How does a nanobody grip a surface that mixes greasy side chains with flexible, polar ones? The site here, on the beta subunit of archaeal prefoldin, consists of helices bearing leucines, aromatic rings, glutamines and glutamates, plus a glycine-rich tail. A binder has to cover the nonpolar parts while leaving the polar groups with partners.

The target sequence is: MVELNLTPHLQEKLEQAQKLQGELEVIVAQRYQLEVSLKEVEKSLEELEKVGDDAPIYKHVGSILVRAKSKDEVKKELEEKKEMLELRIKAVQRQQELLQKKYEEIQREFAAAYGGGAVSG

The starting nanobody is: DVQLVESGGGSVQAGGSLRLSCAASGRTSSLRAMAWFRQAPGKEREFVVAINLILGTPSYADSVKGRFTISVDNAKDTVYLQMNSLKPEDTAVYYCAAGKLIFYVAPAYDYWGLGTQVTVSS

Predicted structure:
Amino acid sequence: MVELNLTPHLQEKLEQAQKLQGELEVIVAQRYQLEVSLKEVEKSLEELEKVGDDAPIYKHVGSILVRAKSKDEVKKELEEKKEMLELRIKAVQRQQELLQKKYEEIQREFAAAYGGGAVSG
Amino acid sequence: DVQLVESGGGSVQAGGSLRLSCAASGRTSSLRAMAWFRQAPGKEREFVVAINLILGTPSYADSVKGRFTISVDNAKDTVYLQMNSLKPEDTAVYYCAAGKLIFYVAPAYDYWGLGTQVTVSS
Repeated sequence: MVELNLTPHLQEKLEQAQKLQGELEVIVAQRYQLEVSLKEVEKSLEELEKVGDDAPIYKHVGSILVRAKSKDEVKKELEEKKEMLELRIKAVQRQQELLQKKYEEIQREFAAAYGGGAVSG
Repeated sequence: DVQLVESGGGSVQAGGSLRLSCAASGRTSSLRAMAWFRQAPGKEREFVVAINLILGTPSYADSVKGRFTISVDNAKDTVYLQMNSLKPEDTAVYYCAAGKLIFYVAPAYDYWGLGTQVTVSS
């Protein structure tokens, strides 16, 4: 940050912006990990559809492989996991949006203090 | 520390296009925003566009929205400014800037390039 002659109020807002930016970075990383997990589930569902109904299917339970009862059981489990990941991604997206709005309020205060113009996405 | 080098400036007729580049080098991992500012003779330096390096989202000044597009390479070492439908009032020295926080005012940027001239003739 370029050195600024800040009022006590603006100094507090700068500190809040730094904290919000840190929180935003954490939430974006969390969202990314959930999206990776979702793509893995989607790929597993795609590959499962190529397997015959009678083919043996194994799943990891910790460090061991366990034979699944059926293709339909695995498909149901994967579809439930997909739905849960989708819901979590939406929740994380909402949290991200709230943090962004708070950060944008601080951006506008600094723009007003230093003569900034209108900004749009 | 961080060094920014602009390229791609030049002269073009109104309605034309130019593509500016800004290459960042050094300790770039702390950067959170990269931006373009411009300054015409006798005027104050004005904000053109910034890109949020956390989200990858751009914010444009109203005067260039719809005509200019910012993008970043996969390594996030280089930002580009595609300038279309150029007007004589776009004539200025264009400066690349980078900072650790995402703000849209010049004092908030820690690092600056030397600038590249863009001239738009009618």

All structures and binding effects here come from computer modelling, with nothing measured in the lab. Residues are numbered sequentially along each chain, without an antibody numbering scheme. Substitutions are always in the nanobody, and each design is compared with the baseline, the best design so far.

## Bulk and a hydroxyl

What do S59→R, K100→W and F103→Y do together? Predicted affinity falls. The binder's F103 sits against target L14, A17, Q107 and F110, its K100 backbone hydrogen-bonds to target Q21, and its S59 only grazes the tail. A hydroxyl may suit that largely nonpolar patch poorly, but the variant cannot be placed reliably and no substitution can be singled out.

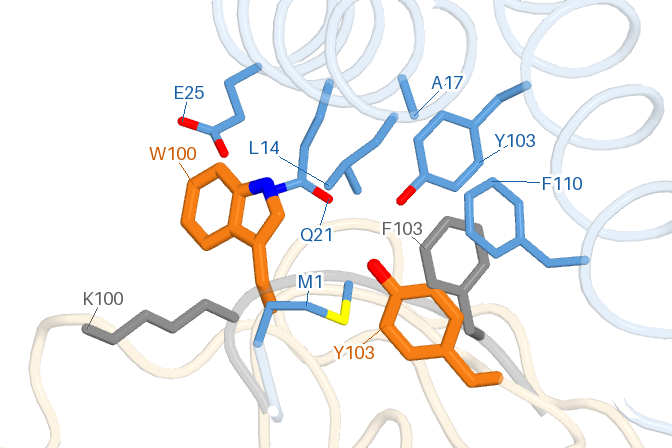
F103→Y and K100→W overlaid on the baseline pose near target L14, A17, Q21 and F110, with old side chains gray, new ones orange and target residues blue. These views use one predicted model apiece and draw its polar contacts as dashes; the description keeps to bonds found in a majority of the models.

## Proline in CDR3

How about R32→K, L101→F and I102→P? Predicted binding is weaker, with no dependable pose. In the baseline, R32 forms a salt bridge with target E25, L101 touches target Q18, and the I102 backbone hydrogen-bonds to target Y103 and Q107. Proline has no backbone NH, which could disrupt that bonding.

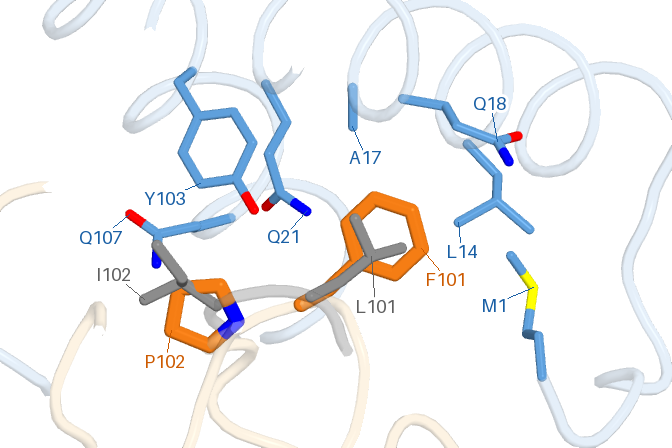
L101→F and I102→P near target Q18, Q21, Y103 and Q107.

## Trading polarity

Next, what comes of R32→L, I54→T and P58→A? They are predicted to destabilize the complex. Leucine cannot keep the salt bridge to target E25, and threonine offers target V28 less hydrocarbon than I54 does, while P58 hardly reaches the target. The pose is too uncertain to tell which matters.

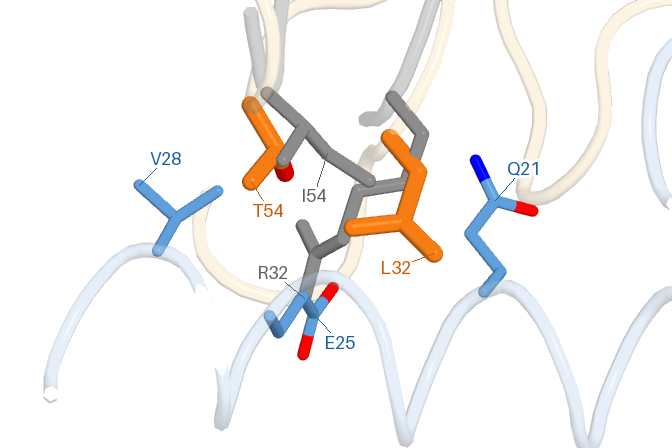
R32→L and I54→T beside target Q21, E25 and V28.

## Glycine, glutamate and tryptophan

What happens with L55→G, I102→E and D110→W? Predicted affinity falls sharply. Glycine removes the side chain lying on target V28 and Q100, glutamate brings charge beside target Y103, and tryptophan replaces an aspartate bonded to the backbone of target M1. Any could contribute, and no trustworthy pose emerges.

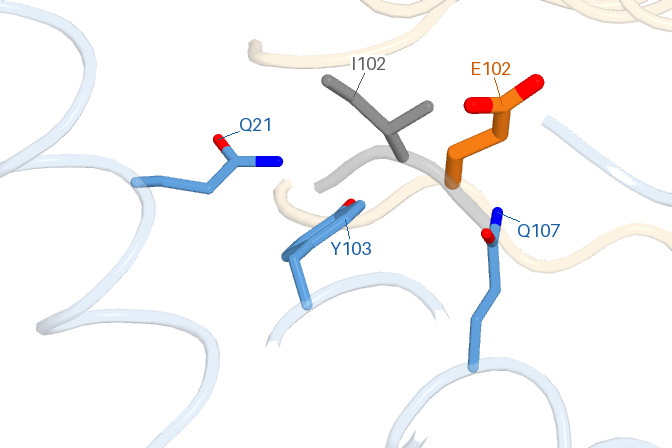
I102→E near target Q21, Y103 and Q107.

## One larger, one smaller

How does S59→W fare with L101→V? Predicted binding weakens. Tryptophan might crowd the target's tail, or valine might fall short of target Q18, but without a credible pose both are guesses.

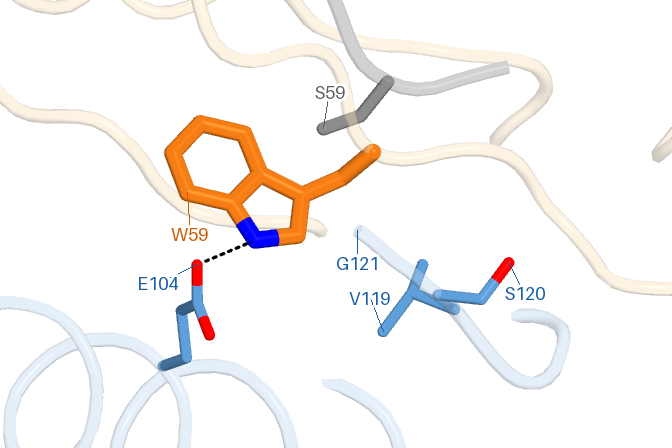
S59→W near target V119, S120 and G121.

## Two methionines and a serine

What about R32→M, F103→S and A108→M? Predicted affinity drops, and the placement is again uncertain. The design gives up both the charge facing target E25 and the ring against target L14 and F110. Those losses could mask any effect of enlarging A108, which only brushes target V2.

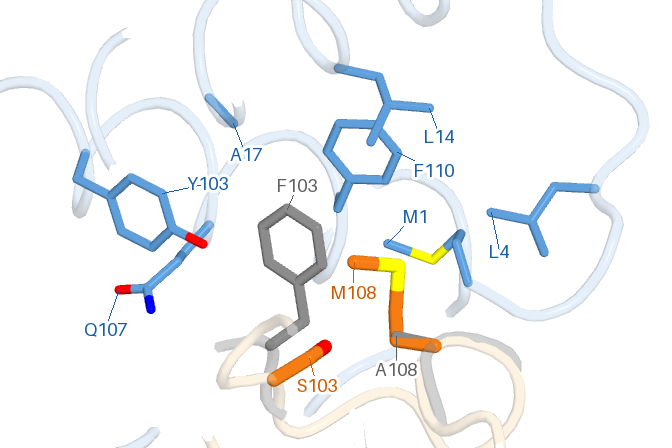
F103→S and A108→M overlaid on the baseline pose near target L4, L14, A17 and F110.

## Position 107

What does P107→A do alone? It is predicted to destabilize the complex. Proline rests against target L4 and restricts the CDR3 backbone. Alanine may sacrifice both contact and rigidity, though no reliable pose is available to check.

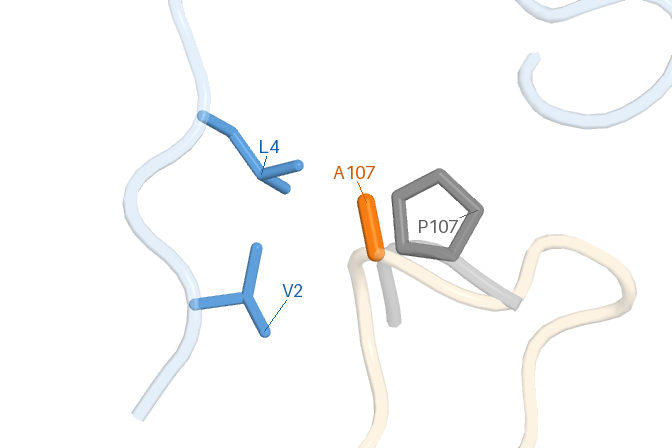
P107→A beside target V2 and L4.

## Reshaping the CDR3 hydrophobes

What follows from F103→L, Y104→F and A108→M? Predicted affinity rises, and this becomes the baseline. The binder's L103 settles against target Y103, Q107 and F110, while M108 reaches target L4, L14 and F110. The F104 backbone gains hydrogen bonds to target Q107 and G117.

Along the tail, the binder's F47 switches from target V119 to G116 and G117, and bonds to target S120 disappear. Fuller coverage of the nonpolar patch is a plausible explanation, but the credit belongs to the set.

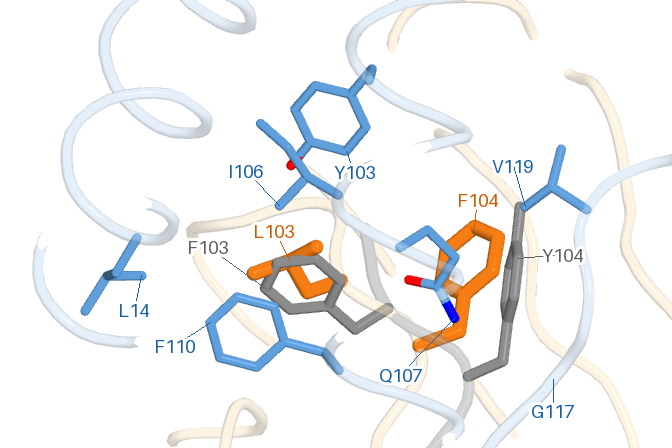
F103→L and Y104→F among target L14, Y103, Q107, F110 and G117.

## Position 109

And Y109→M? Predicted binding is stronger, so the methionine is carried forward. Neither side chain touches the target consistently, and elsewhere the binder loses contacts with target A118 and L14. The contacts do not explain this gain; an effect on loop shape is one possibility.

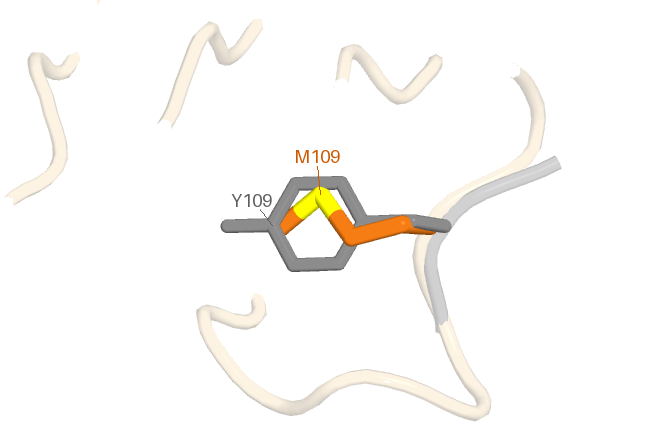
Y109→M, with no target residue close enough to draw.

## Lysine at 103

What does L103→K bring? Predicted affinity plunges, and the model no longer settles on a pose. Leucine lies among target A17, Y103 and F110. Lysine would probably have to shed water there with no acidic partner to compensate.

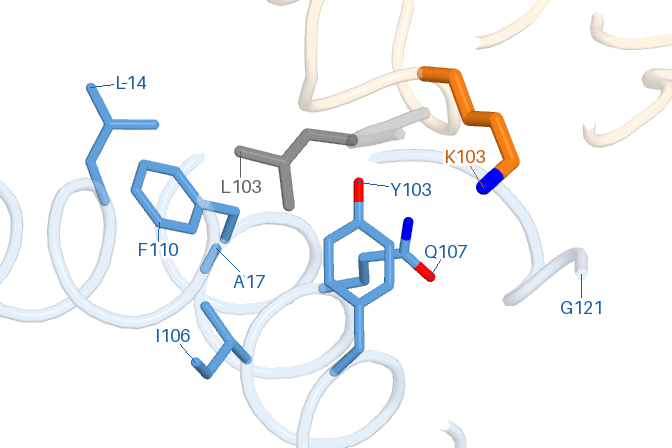
L103→K near target L14, A17, Y103 and F110.

## Phenylalanine at 103

How does L103→F compare? Predicted affinity is about the same, and leucine stays. The ring keeps target A17 and F110 and meets I106 and Q107 in place of Y103. The patch seems to accept either hydrophobe, suggesting that F103→L was not the main source of the earlier gain.

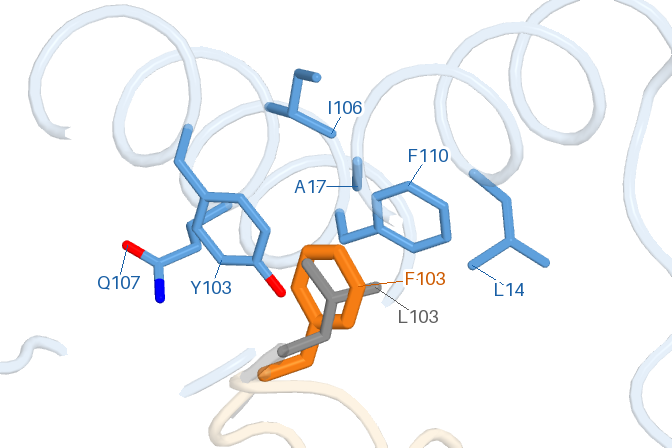
L103→F among target A17, I106, Q107 and F110.

## Tyrosine and valine

What is the effect of L55→Y with I102→V? Predicted binding barely changes, so the baseline stands. Tyrosine exchanges target Q96 for L24 and V28 while keeping Q100. Valine loses side-chain contact with target Q21 but preserves the backbone bonds to target Q21 and Y103, which may matter more.

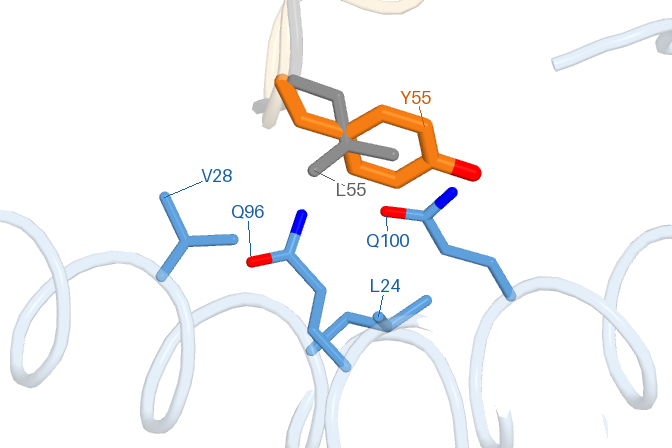
L55→Y beside target L24, V28, Q96 and Q100.

## Proline in CDR2

What happens after I54→P? Predicted binding is much weaker. Isoleucine spans target Q21, E25 and V28, whereas proline only skims E25. Lost coverage of the helix, perhaps with a distorted CDR2 backbone, likely accounts for it.

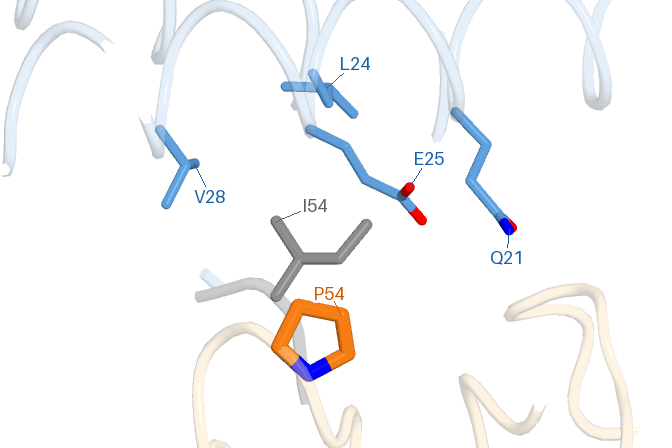
I54→P near target Q21, E25 and V28.

## Two alanines

How do G99→A and I102→A fare? They are predicted to stabilize the complex, and both join the baseline. A102 keeps the backbone bonds to target Q21 and Y103, while the binder's L101 gains contact with target Q21 and its L103 with target Q107. Position 99 makes no lasting contact either way. Alanine might stiffen the loop at 99 or ease crowding at 102, but the pair is not separated.

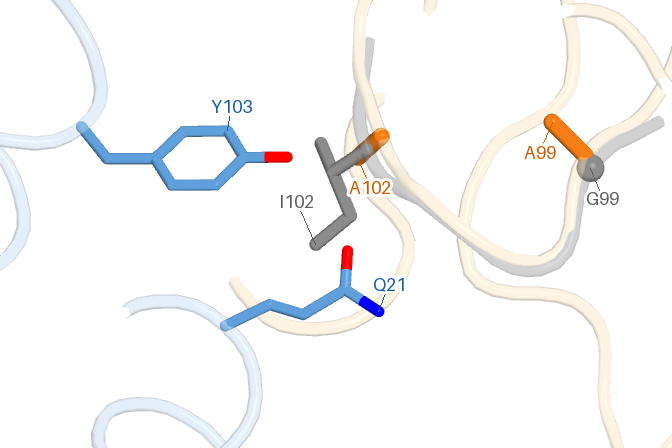
G99→A and I102→A near target Q21 and Y103.

## Glutamine and phenylalanine

What do R32→Q and L55→F produce? Predicted affinity falls. Glutamine reduces the salt bridge with target E25 to a hydrogen bond. Phenylalanine adds target V28 and Q96, but neighbouring I54 loses target Q21 and L24. The missing charge is a reasonable suspect, though the ring may share responsibility.

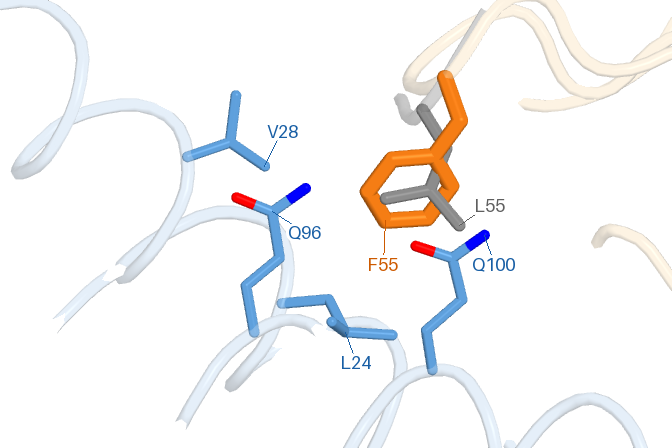
L55→F among target L24, V28, Q96 and Q100.

## Aliphatic swaps

What about L103→I, V105→I and P107→L? Predicted binding is far weaker. The pose shifts: I103 loses target F110, and I105 lets go of target F110 and Y114, although L107 still reaches target L4 and Y114. All three remain nonpolar, so shape and backbone preference probably matter too.

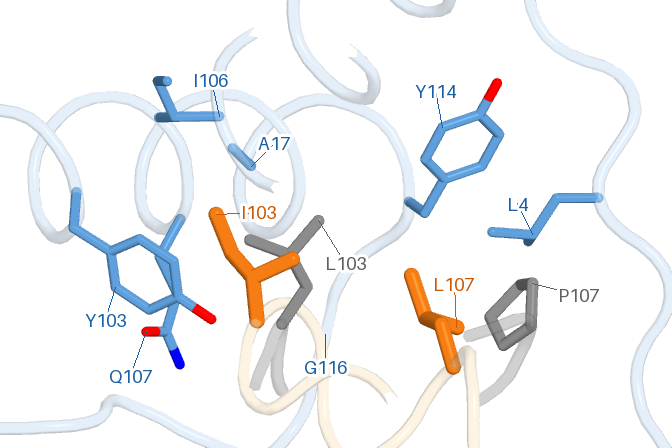
L103→I and P107→L near target L4, A17, Y103 and Y114.

## Isoleucine at 59

What does S59→I do? Predicted affinity holds level, and serine is retained. Isoleucine lies along target G117, A118 and V119, which serine scarcely reaches, while the binder's I54 loses target L24. Extra contact with a presumably mobile tail may be worth little.

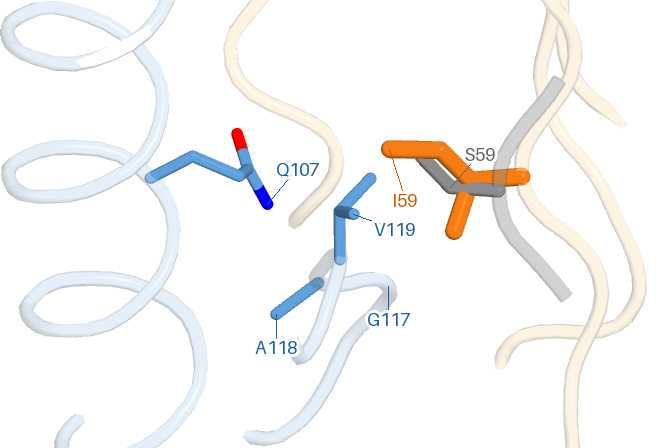
S59→I alongside target G117, A118 and V119.

## Threonine and arginine

How does I54→T combine with F104→R? Predicted binding is essentially unchanged, leaving the baseline in place. Threonine keeps target E25 and V28 but loses Q21 and L24. Arginine gains a salt bridge to target E104 and a backbone bond to Q107, while the bond to target G117 disappears. Gains and losses may cancel.

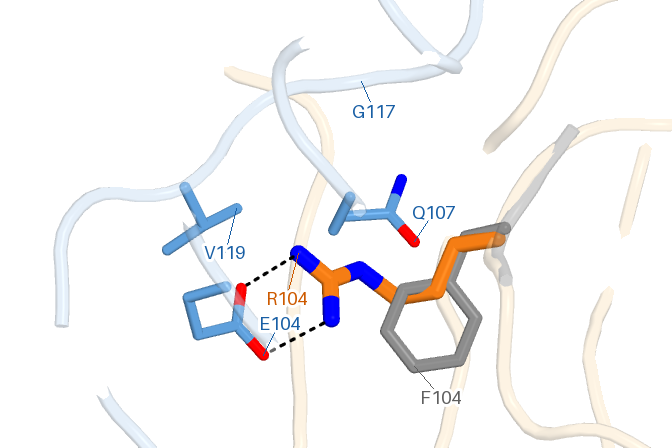
F104→R near target E104, Q107 and G117.

## What this target wants

The best design carries G99→A, I102→A, F103→L, Y104→F, A108→M and Y109→M. Its predicted binding is far stronger than the starting nanobody's, with moderate confidence in the modelled interface.

Its sequence is: DVQLVESGGGSVQAGGSLRLSCAASGRTSSLRAMAWFRQAPGKEREFVVAINLILGTPSYADSVKGRFTISVDNAKDTVYLQMNSLKPEDTAVYYCAAAKLALFVAPMMDYWGLGTQVTVSS

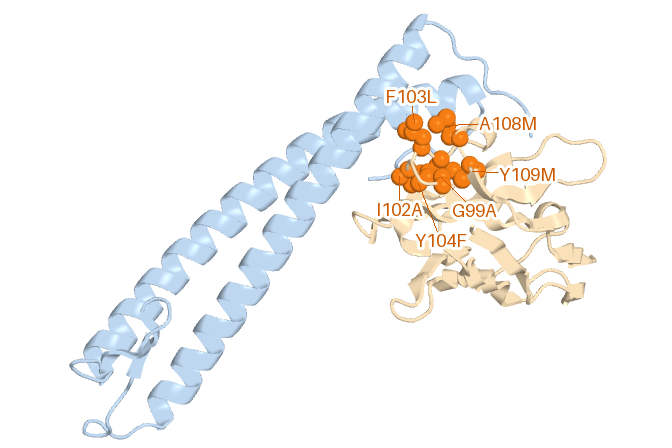
The final complex, with the target pale blue, the binder pale orange and side chains that differ from the start as orange spheres.

The predictions favor a nonpolar CDR3 face: leucine or phenylalanine at binder position 103 against target A17 and F110, V105 against target F110 and Y114, P107 against target L4, and M108 against target L14. Backbone hydrogen bonds from binder positions 100 and 102 engage target Q21 and Y103, and alanine suffices at 102. Methionine at 109 helps without steady contact.

Outside CDR3, they favor keeping R32 opposite target E25, although it is never changed alone, and I54 and L55 across the helices around target L24, V28 and Q100. The clearest things to avoid are lysine at 103, proline at 54 and alanine at 107, each of which lowers predicted affinity by itself.